# Side-chain swaps in a nanobody against 5-hydroxyisourate hydrolase

The target is 5-hydroxyisourate hydrolase: MPVAGGRITTHVLDTSKGVPAAGVRIELFILHRDGEKENKMKVAESLTNADGRLDAPLLEGGKLEQAVYELQFNVEGYYAQRPFEELGQVLWTVVPIRFAVSDDASHYHIPLLIAPGGYSTYRGS

The starting nanobody, numbered sequentially along its chain: QVQLVESGGGLVQAGGSLRLSCAASGSVTNILFAGWYRQAPGKQRELVAAIIIGRGPMYADSVKGRFTLSRDNAKNTVYLQMNSLKPEDTAVYYCNVFSDEFYWGQGTQVTVSS

Predicted starting complex, target first:
Amino acid sequence: MPVAGGRITTHVLDTSKGVPAAGVRIELFILHRDGEKENKMKVAESLTNADGRLDAPLLEGGKLEQAVYELQFNVEGYYAQRPFEELGQVLWTVVPIRFAVSDDASHYHIPLLIAPGGYSTYRGS
Amino acid sequence: QVQLVESGGGLVQAGGSLRLSCAASGSVTNILFAGWYRQAPGKQRELVAAIIIGRGPMYADSVKGRFTLSRDNAKNTVYLQMNSLKPEDTAVYYCNVFSDEFYWGQGTQVTVSS
Repeated sequence: MPVAGGRITTHVLDTSKGVPAAGVRIELFILHRDGEKENKMKVAESLTNADGRLDAPLLEGGKLEQAVYELQFNVEGYYAQRPFEELGQVLWTVVPIRFAVSDDASHYHIPLLIAPGGYSTYRGS
Repeated sequence: QVQLVESGGGLVQAGGSLRLSCAASGSVTNILFAGWYRQAPGKQRELVAAIIIGRGPMYADSVKGRFTLSRDNAKNTVYLQMNSLKPEDTAVYYCNVFSDEFYWGQGTQVTVSS
């Protein structure tokens, strides 16, 4: 029986080329506050497929908590795969996206659009 | 099935203007990214102008101040107004949009004579 519950997913797009960003390593952290101290714990990792998506959600099956999470996208590793002729300045190395889960039964789709000169995120559907 | 149709290209003298259109057909209802790319003979395709949901247009340095990107959501159409054209702008111009996946147009030729 599948367990109903919230999930976290993503999609990475290379806007400099107009294509999905395949082979981007992604880590997901949950953040806990203990008084004034903040601790991160890695709770998932994955790699984007040929469509720039994940083959499975980063979290699902009742594992989503009401908490602050942080996605970390290894964009430097992605840019390092480009042909030598396209190598240029690499400004963004790891892109951190922090977001709050207030409804642990909801789907949080957090895509990342990347280019060497900038990136954007938004909550998708 | 989504298809993109570019139009508005052609031959123009340096200093002139052209307006490119990219009309999306089919069930495209939520364009999250739209961009114009160009490819001159023997060169790699390069991004010219783009718009992402929630942000204003972005332009390559070589076209800033001369080109203006806009969109008409009701018509699912993206426009590129190209002013003060130079021979270096000669290329095939391609429209690219993202909604559920990336879609590419067939390209439209822009030729700027000196």

All structures and shifts in binding here come from computation, not measurement.

## 1. S99I

After the S99I swap, does predicted binding to the target go down? No, it stays level. Neither serine nor isoleucine keeps a lasting contact from this CDR3 position, so the added hydrophobic bulk apparently has nothing to rest against. The starting design remains the incumbent.

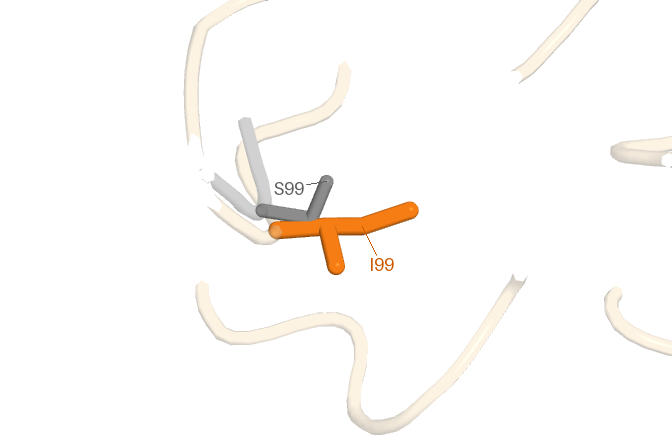
S99I, with the old side chain gray and the new one orange; target residues, otherwise blue, are too distant to appear. Each close-up shows one of several predicted models, with close polar atoms joined by dashes; the text goes by what most predictions agree on, which may be fewer bonds.

## 2. L32F and F98R

Does the design with L32F and F98R retain, exceed or fall short of the incumbent's predicted binding? It falls far short and is dropped. In the incumbent, Leu32 of CDR1 lies against the target's Tyr122, and Phe98 of CDR3 against the target's His11 and Leu13. The new design cannot be placed reliably on the target. A charged arginine may suit that partly hydrophobic patch poorly, but either swap could be responsible.

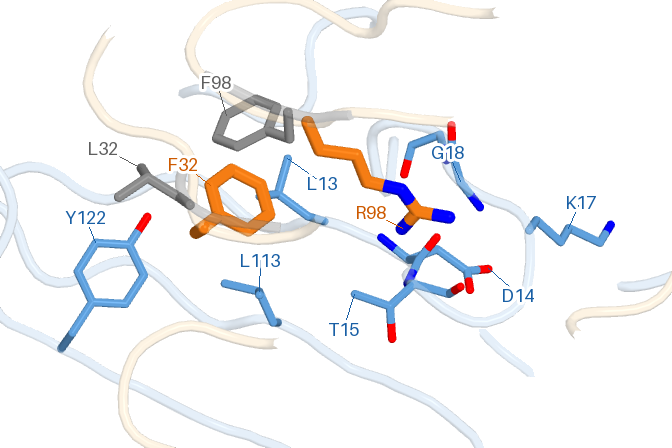
L32F and F98R laid onto the earlier design's pose, with target residues including Leu13, Leu113 and Tyr122.

## 3. R55S

What should R55S do to complex formation? It is predicted to disfavor it strongly, so the incumbent stays. Arg55 in CDR2 hydrogen-bonds to the target's Ser120, and with serine no dependable binding arrangement emerges. Serine can also form hydrogen bonds, but it may be too short to reach the target from here.

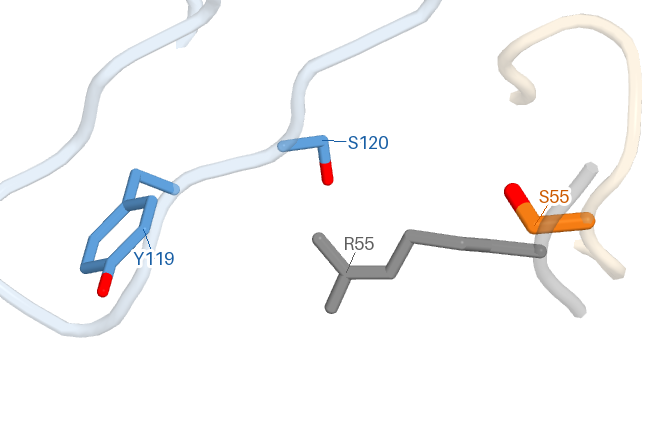
R55S beside the target's Tyr119 and Ser120.

## 4. F33Y

Does predicted binding drop after F33Y? Yes, sharply, and phenylalanine is kept. Phe33 in CDR1 rests on the target's Thr15, whereas the tyrosine design has no trustworthy placement. The only addition is a hydroxyl, which may lack room or be buried without a partner.

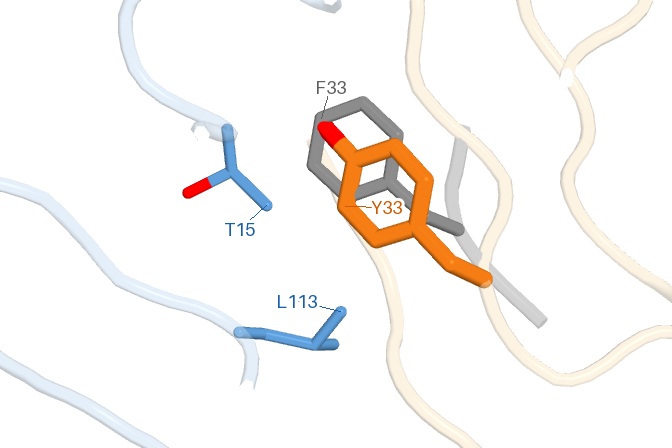
F33Y with the target's Thr15 and Leu113.

## 5. L32P

Does L32P match, beat or trail the incumbent in predicted binding? It beats it by a wide margin and becomes the new incumbent. Pro32 meets the target's Tyr122 as leucine did, but contacts shift elsewhere. The binder's Ile53 now also reaches Tyr122 and its framework Tyr37 settles against the target's Gly18, while its Ile52 eases off the target's Leu113. Proline restricts the backbone, so it may hold CDR1 in a shape that seats the surrounding residues better.

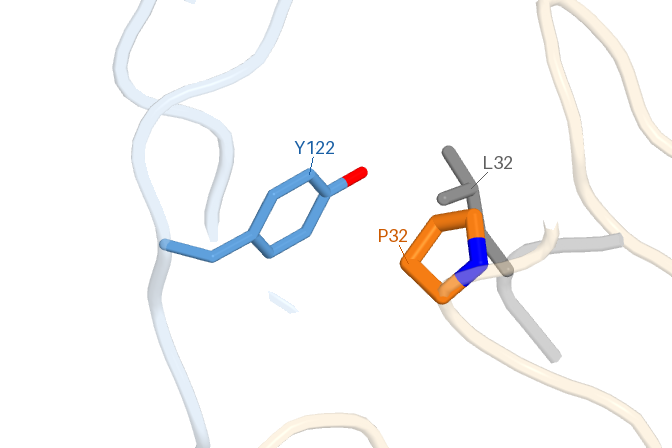
L32P next to the target's Tyr122.

## 6. P32Y and R55Y

How do P32Y and R55Y together affect complex formation? It is predicted to become much less favorable, and neither swap is kept. The binder's Tyr32 still contacts the target's Tyr122, and its Tyr55 leans on the target's Ser120, where arginine only grazed Tyr119 and Ser120. These contacts do not explain the decline, though losing proline's rigidity might.

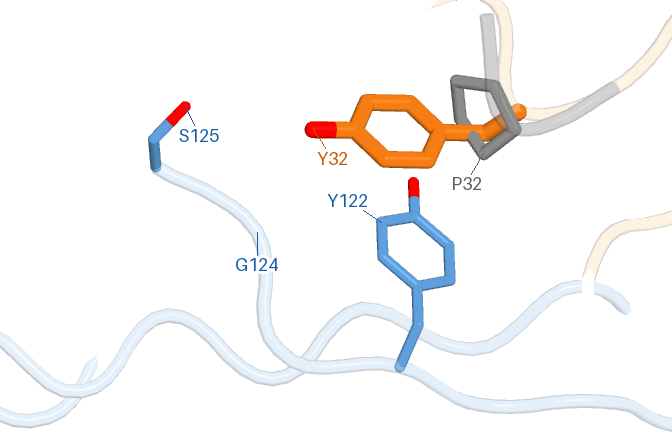
P32Y with the target's Tyr122, Gly124 and Ser125.

## 7. I53L

Is binding expected to weaken with I53L? Yes, it goes down, so isoleucine stays. Either side chain reaches the target's Tyr122 from CDR2, but in the leucine design Phe102 of CDR3 loses the target's Pro20. Moving the side chain's branch away from the backbone may alter how the nanobody sits, although that lost contact need not be the cause.

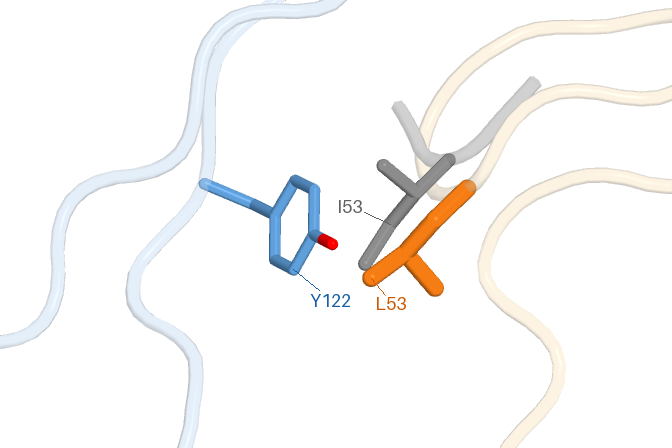
I53L beside the target's Tyr122.

## 8. P32L and I53V

With P32L and I53V, does predicted binding equal, surpass or fall below the incumbent's? It falls far below, and the pair is discarded. The binder's Leu32 keeps contact with the target's Tyr122, but its shorter Val53 leaves that ring and only brushes the target's Ser120. Both a looser CDR1 and thinner packing around the ring could contribute.

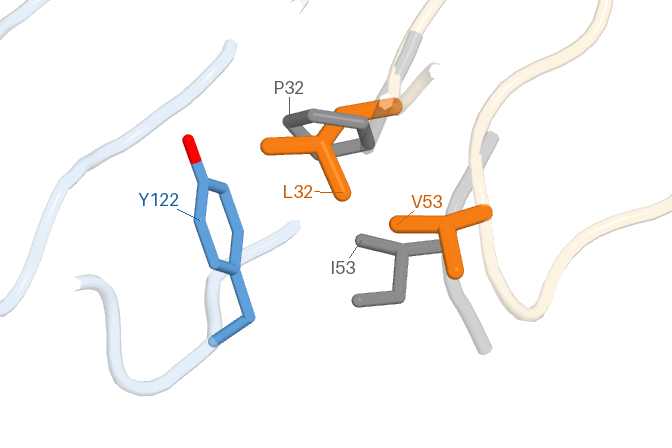
P32L and I53V with the target's Tyr122.

## 9. I31A and I52T

What would you expect I31A and I52T to do to complex formation? They are predicted to favor it, and both enter the incumbent. Position 31 in CDR1 has no persistent contact before or after. In CDR2, Ile52 only skimmed the target's Leu113 and Ser120, whereas Thr52 sits against Leu113. Threonine is smaller but similarly branched, so it may fit more easily, though the gain belongs to the pair. The binder's Phe102 again loses the target's Pro20, suggesting that this contact is dispensable.

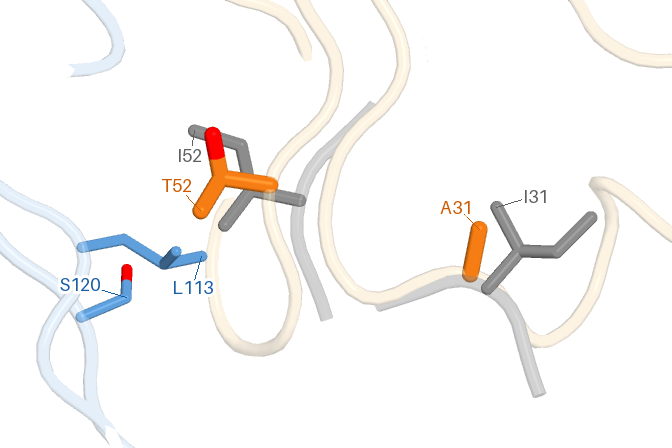
I31A and I52T with the target's Leu113 and Ser120.

## 10. P32L

Does P32L alone lower the predicted binding? Yes, steeply, so proline remains. Pro32 lies against the target's Tyr122, but with leucine back, the nanobody finds no convincing position. Leucine could touch that ring in earlier designs, so proline's advantage probably comes from loop shape more than from the contact itself.

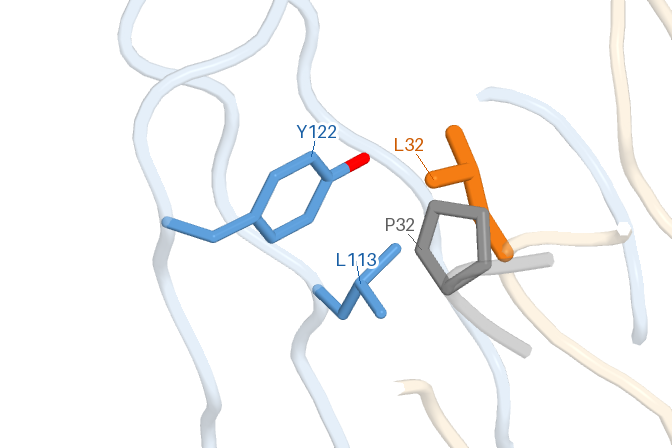
P32L near the target's Leu113 and Tyr122.

## 11. M58Q and S99L

Does the design with M58Q and S99L retain, exceed or fall short of the incumbent's modelled binding? It exceeds it, and both swaps carry forward. Neither position 58 in CDR2 nor 99 in CDR3 engages the target consistently, before or after, and the framework's Gln44 loses a hydrogen bond to the target's Glu86. The contacts do not account for the gain, and neither swap can be credited alone.

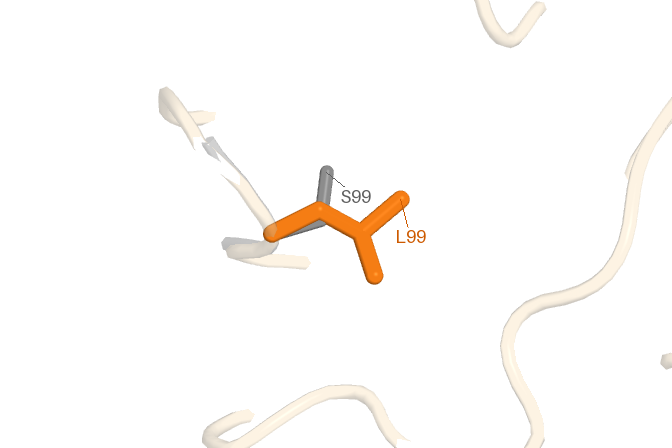
S99L, with no target residue near enough to draw.

## 12. N30G and R55L

What happens to complex formation with N30G and R55L? It is predicted to be about unchanged, and the incumbent stands. Position 30 in CDR1 has no stable contact either way. The binder's Arg55 now rests on the target's Gly118, a contact that leucine gives up, and the framework's Arg45 loses its hydrogen bond to the backbone of the target's Lys17. Neither interaction seems essential here.

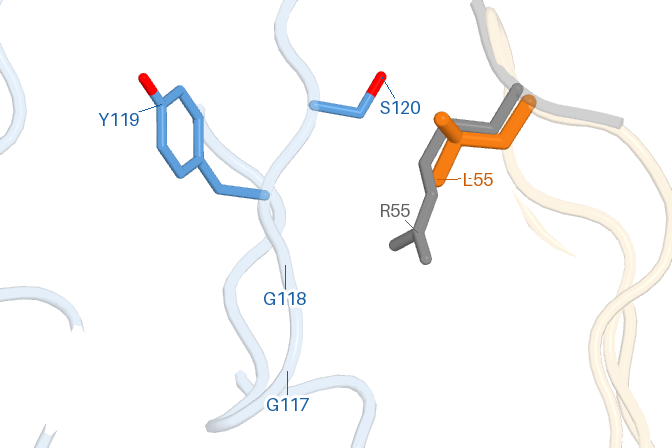
R55L with the target's Gly117, Gly118, Tyr119 and Ser120.

## 13. N30G

Does computed binding decline with N30G alone? No, it holds level, and the swap is not adopted. Neither asparagine nor the more flexible glycine stays in touch with the target. The binder's Gln44 regains its hydrogen bond to the target's Glu86, without evident benefit.

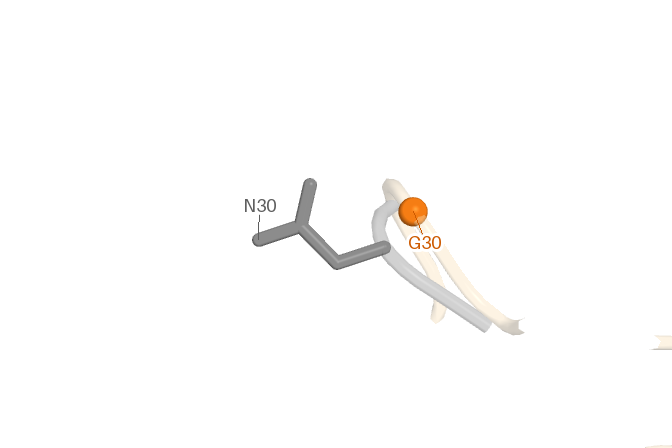
N30G, with no target residue close enough to show.

## 14. F98W

Does F98W match, beat or trail the incumbent's predicted binding? It trails far behind, so Phe98 stays. This CDR3 phenylalanine nestles against the target's His11, Leu13 and Leu113. Tryptophan keeps the first two, loses Leu113 and hydrogen-bonds to the target's Tyr122, while the binder's Gln44 bonds to the target's Glu86 again. The larger ring probably fits this patch less well, and the added hydrogen bonds do not appear to compensate.

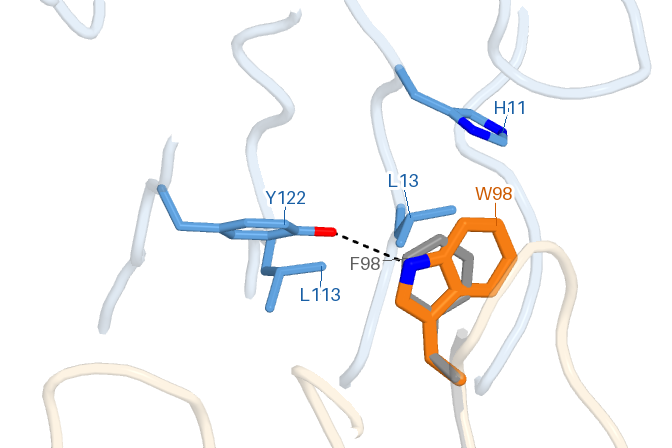
F98W among the target's His11, Leu13, Leu113 and Tyr122.

## 15. V28I

How should V28I affect complex formation? It is predicted to leave it essentially unaffected, and valine is kept. Neither residue holds a regular contact from this CDR1 position, so one more carbon presumably buries nothing new against the target.

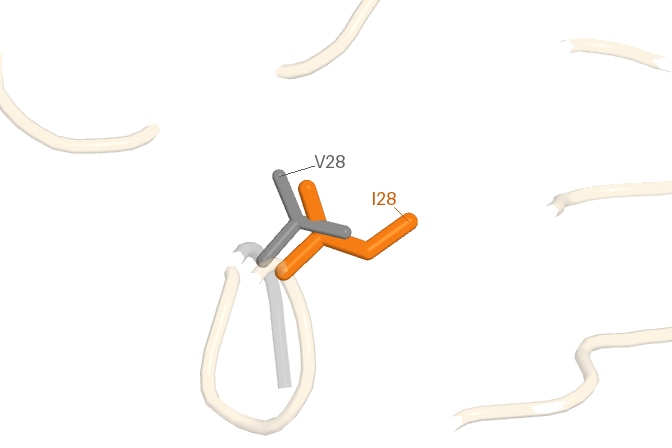
V28I, with no target residue within drawing distance.

## 16. R55L

After R55L alone, does predicted binding go down? No, it stays level, and the incumbent is unchanged. The binder trades arginine's contact with the target's Gly118 for a glancing one between leucine and the target's Tyr119. Positive charge therefore seems unnecessary here. Serine's earlier setback may reflect its small size, or a starting design that depended more on this position.

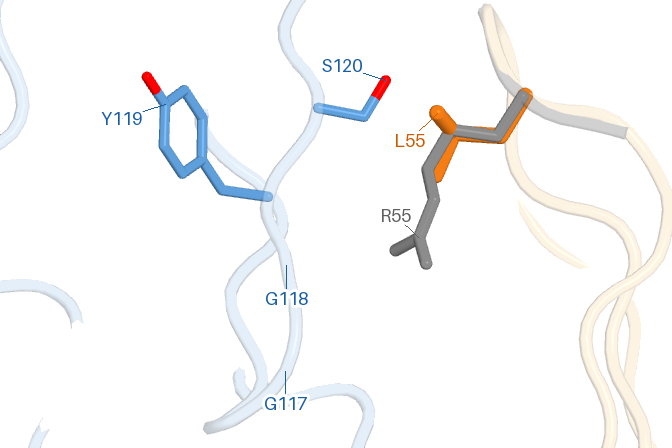
R55L alongside the target's Gly117, Gly118, Tyr119 and Ser120.

## What this target wants

The best design carries I31A, L32P, I52T, M58Q and S99L. Its interface is modelled with confidence, and it is predicted to bind far better than the start.

Its sequence: QVQLVESGGGLVQAGGSLRLSCAASGSVTNAPFAGWYRQAPGKQRELVAAITIGRGPQYADSVKGRFTLSRDNAKNTVYLQMNSLKPEDTAVYYCNVFLDEFYWGQGTQVTVSS

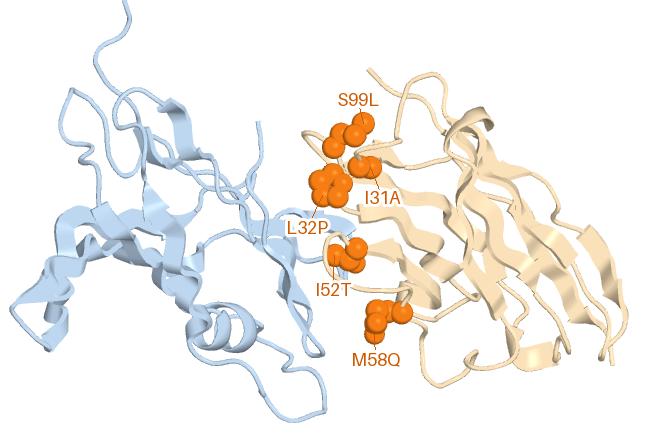
The whole final complex, with the target pale blue, the binder pale orange and the side chains that differ from the start as orange spheres.

The predictions favor closely fitted, mostly nonpolar side chains. The binder's Pro32 and Ile53 lie against the target's Tyr122, with proline the best-supported gain. Phenylalanine is preferred at binder position 33, on the target's Thr15, and at 98, on the target's His11, Leu13 and Leu113. The binder's small Thr52, favored together with Ala31, also meets Leu113.

Several binder residues that were never swapped complete the modelled interface. Tyr37, Phe102 and Trp104 gather around the target's Gly18, while Tyr37 and Arg45 hydrogen-bond to the target's backbone at Thr15 and Lys17, respectively. The backbone of the binder's Asp100 bonds to the target's Arg53.

Binder positions 28 and 30 tolerate the swaps tried, and 55 accepts leucine in the best design. The predictions argue against replacing Pro32, exchanging Ile53 for even a close relative, shrinking position 55 to serine, or enlarging Phe33 or Phe98, even when the larger side chain offers a hydrogen bond.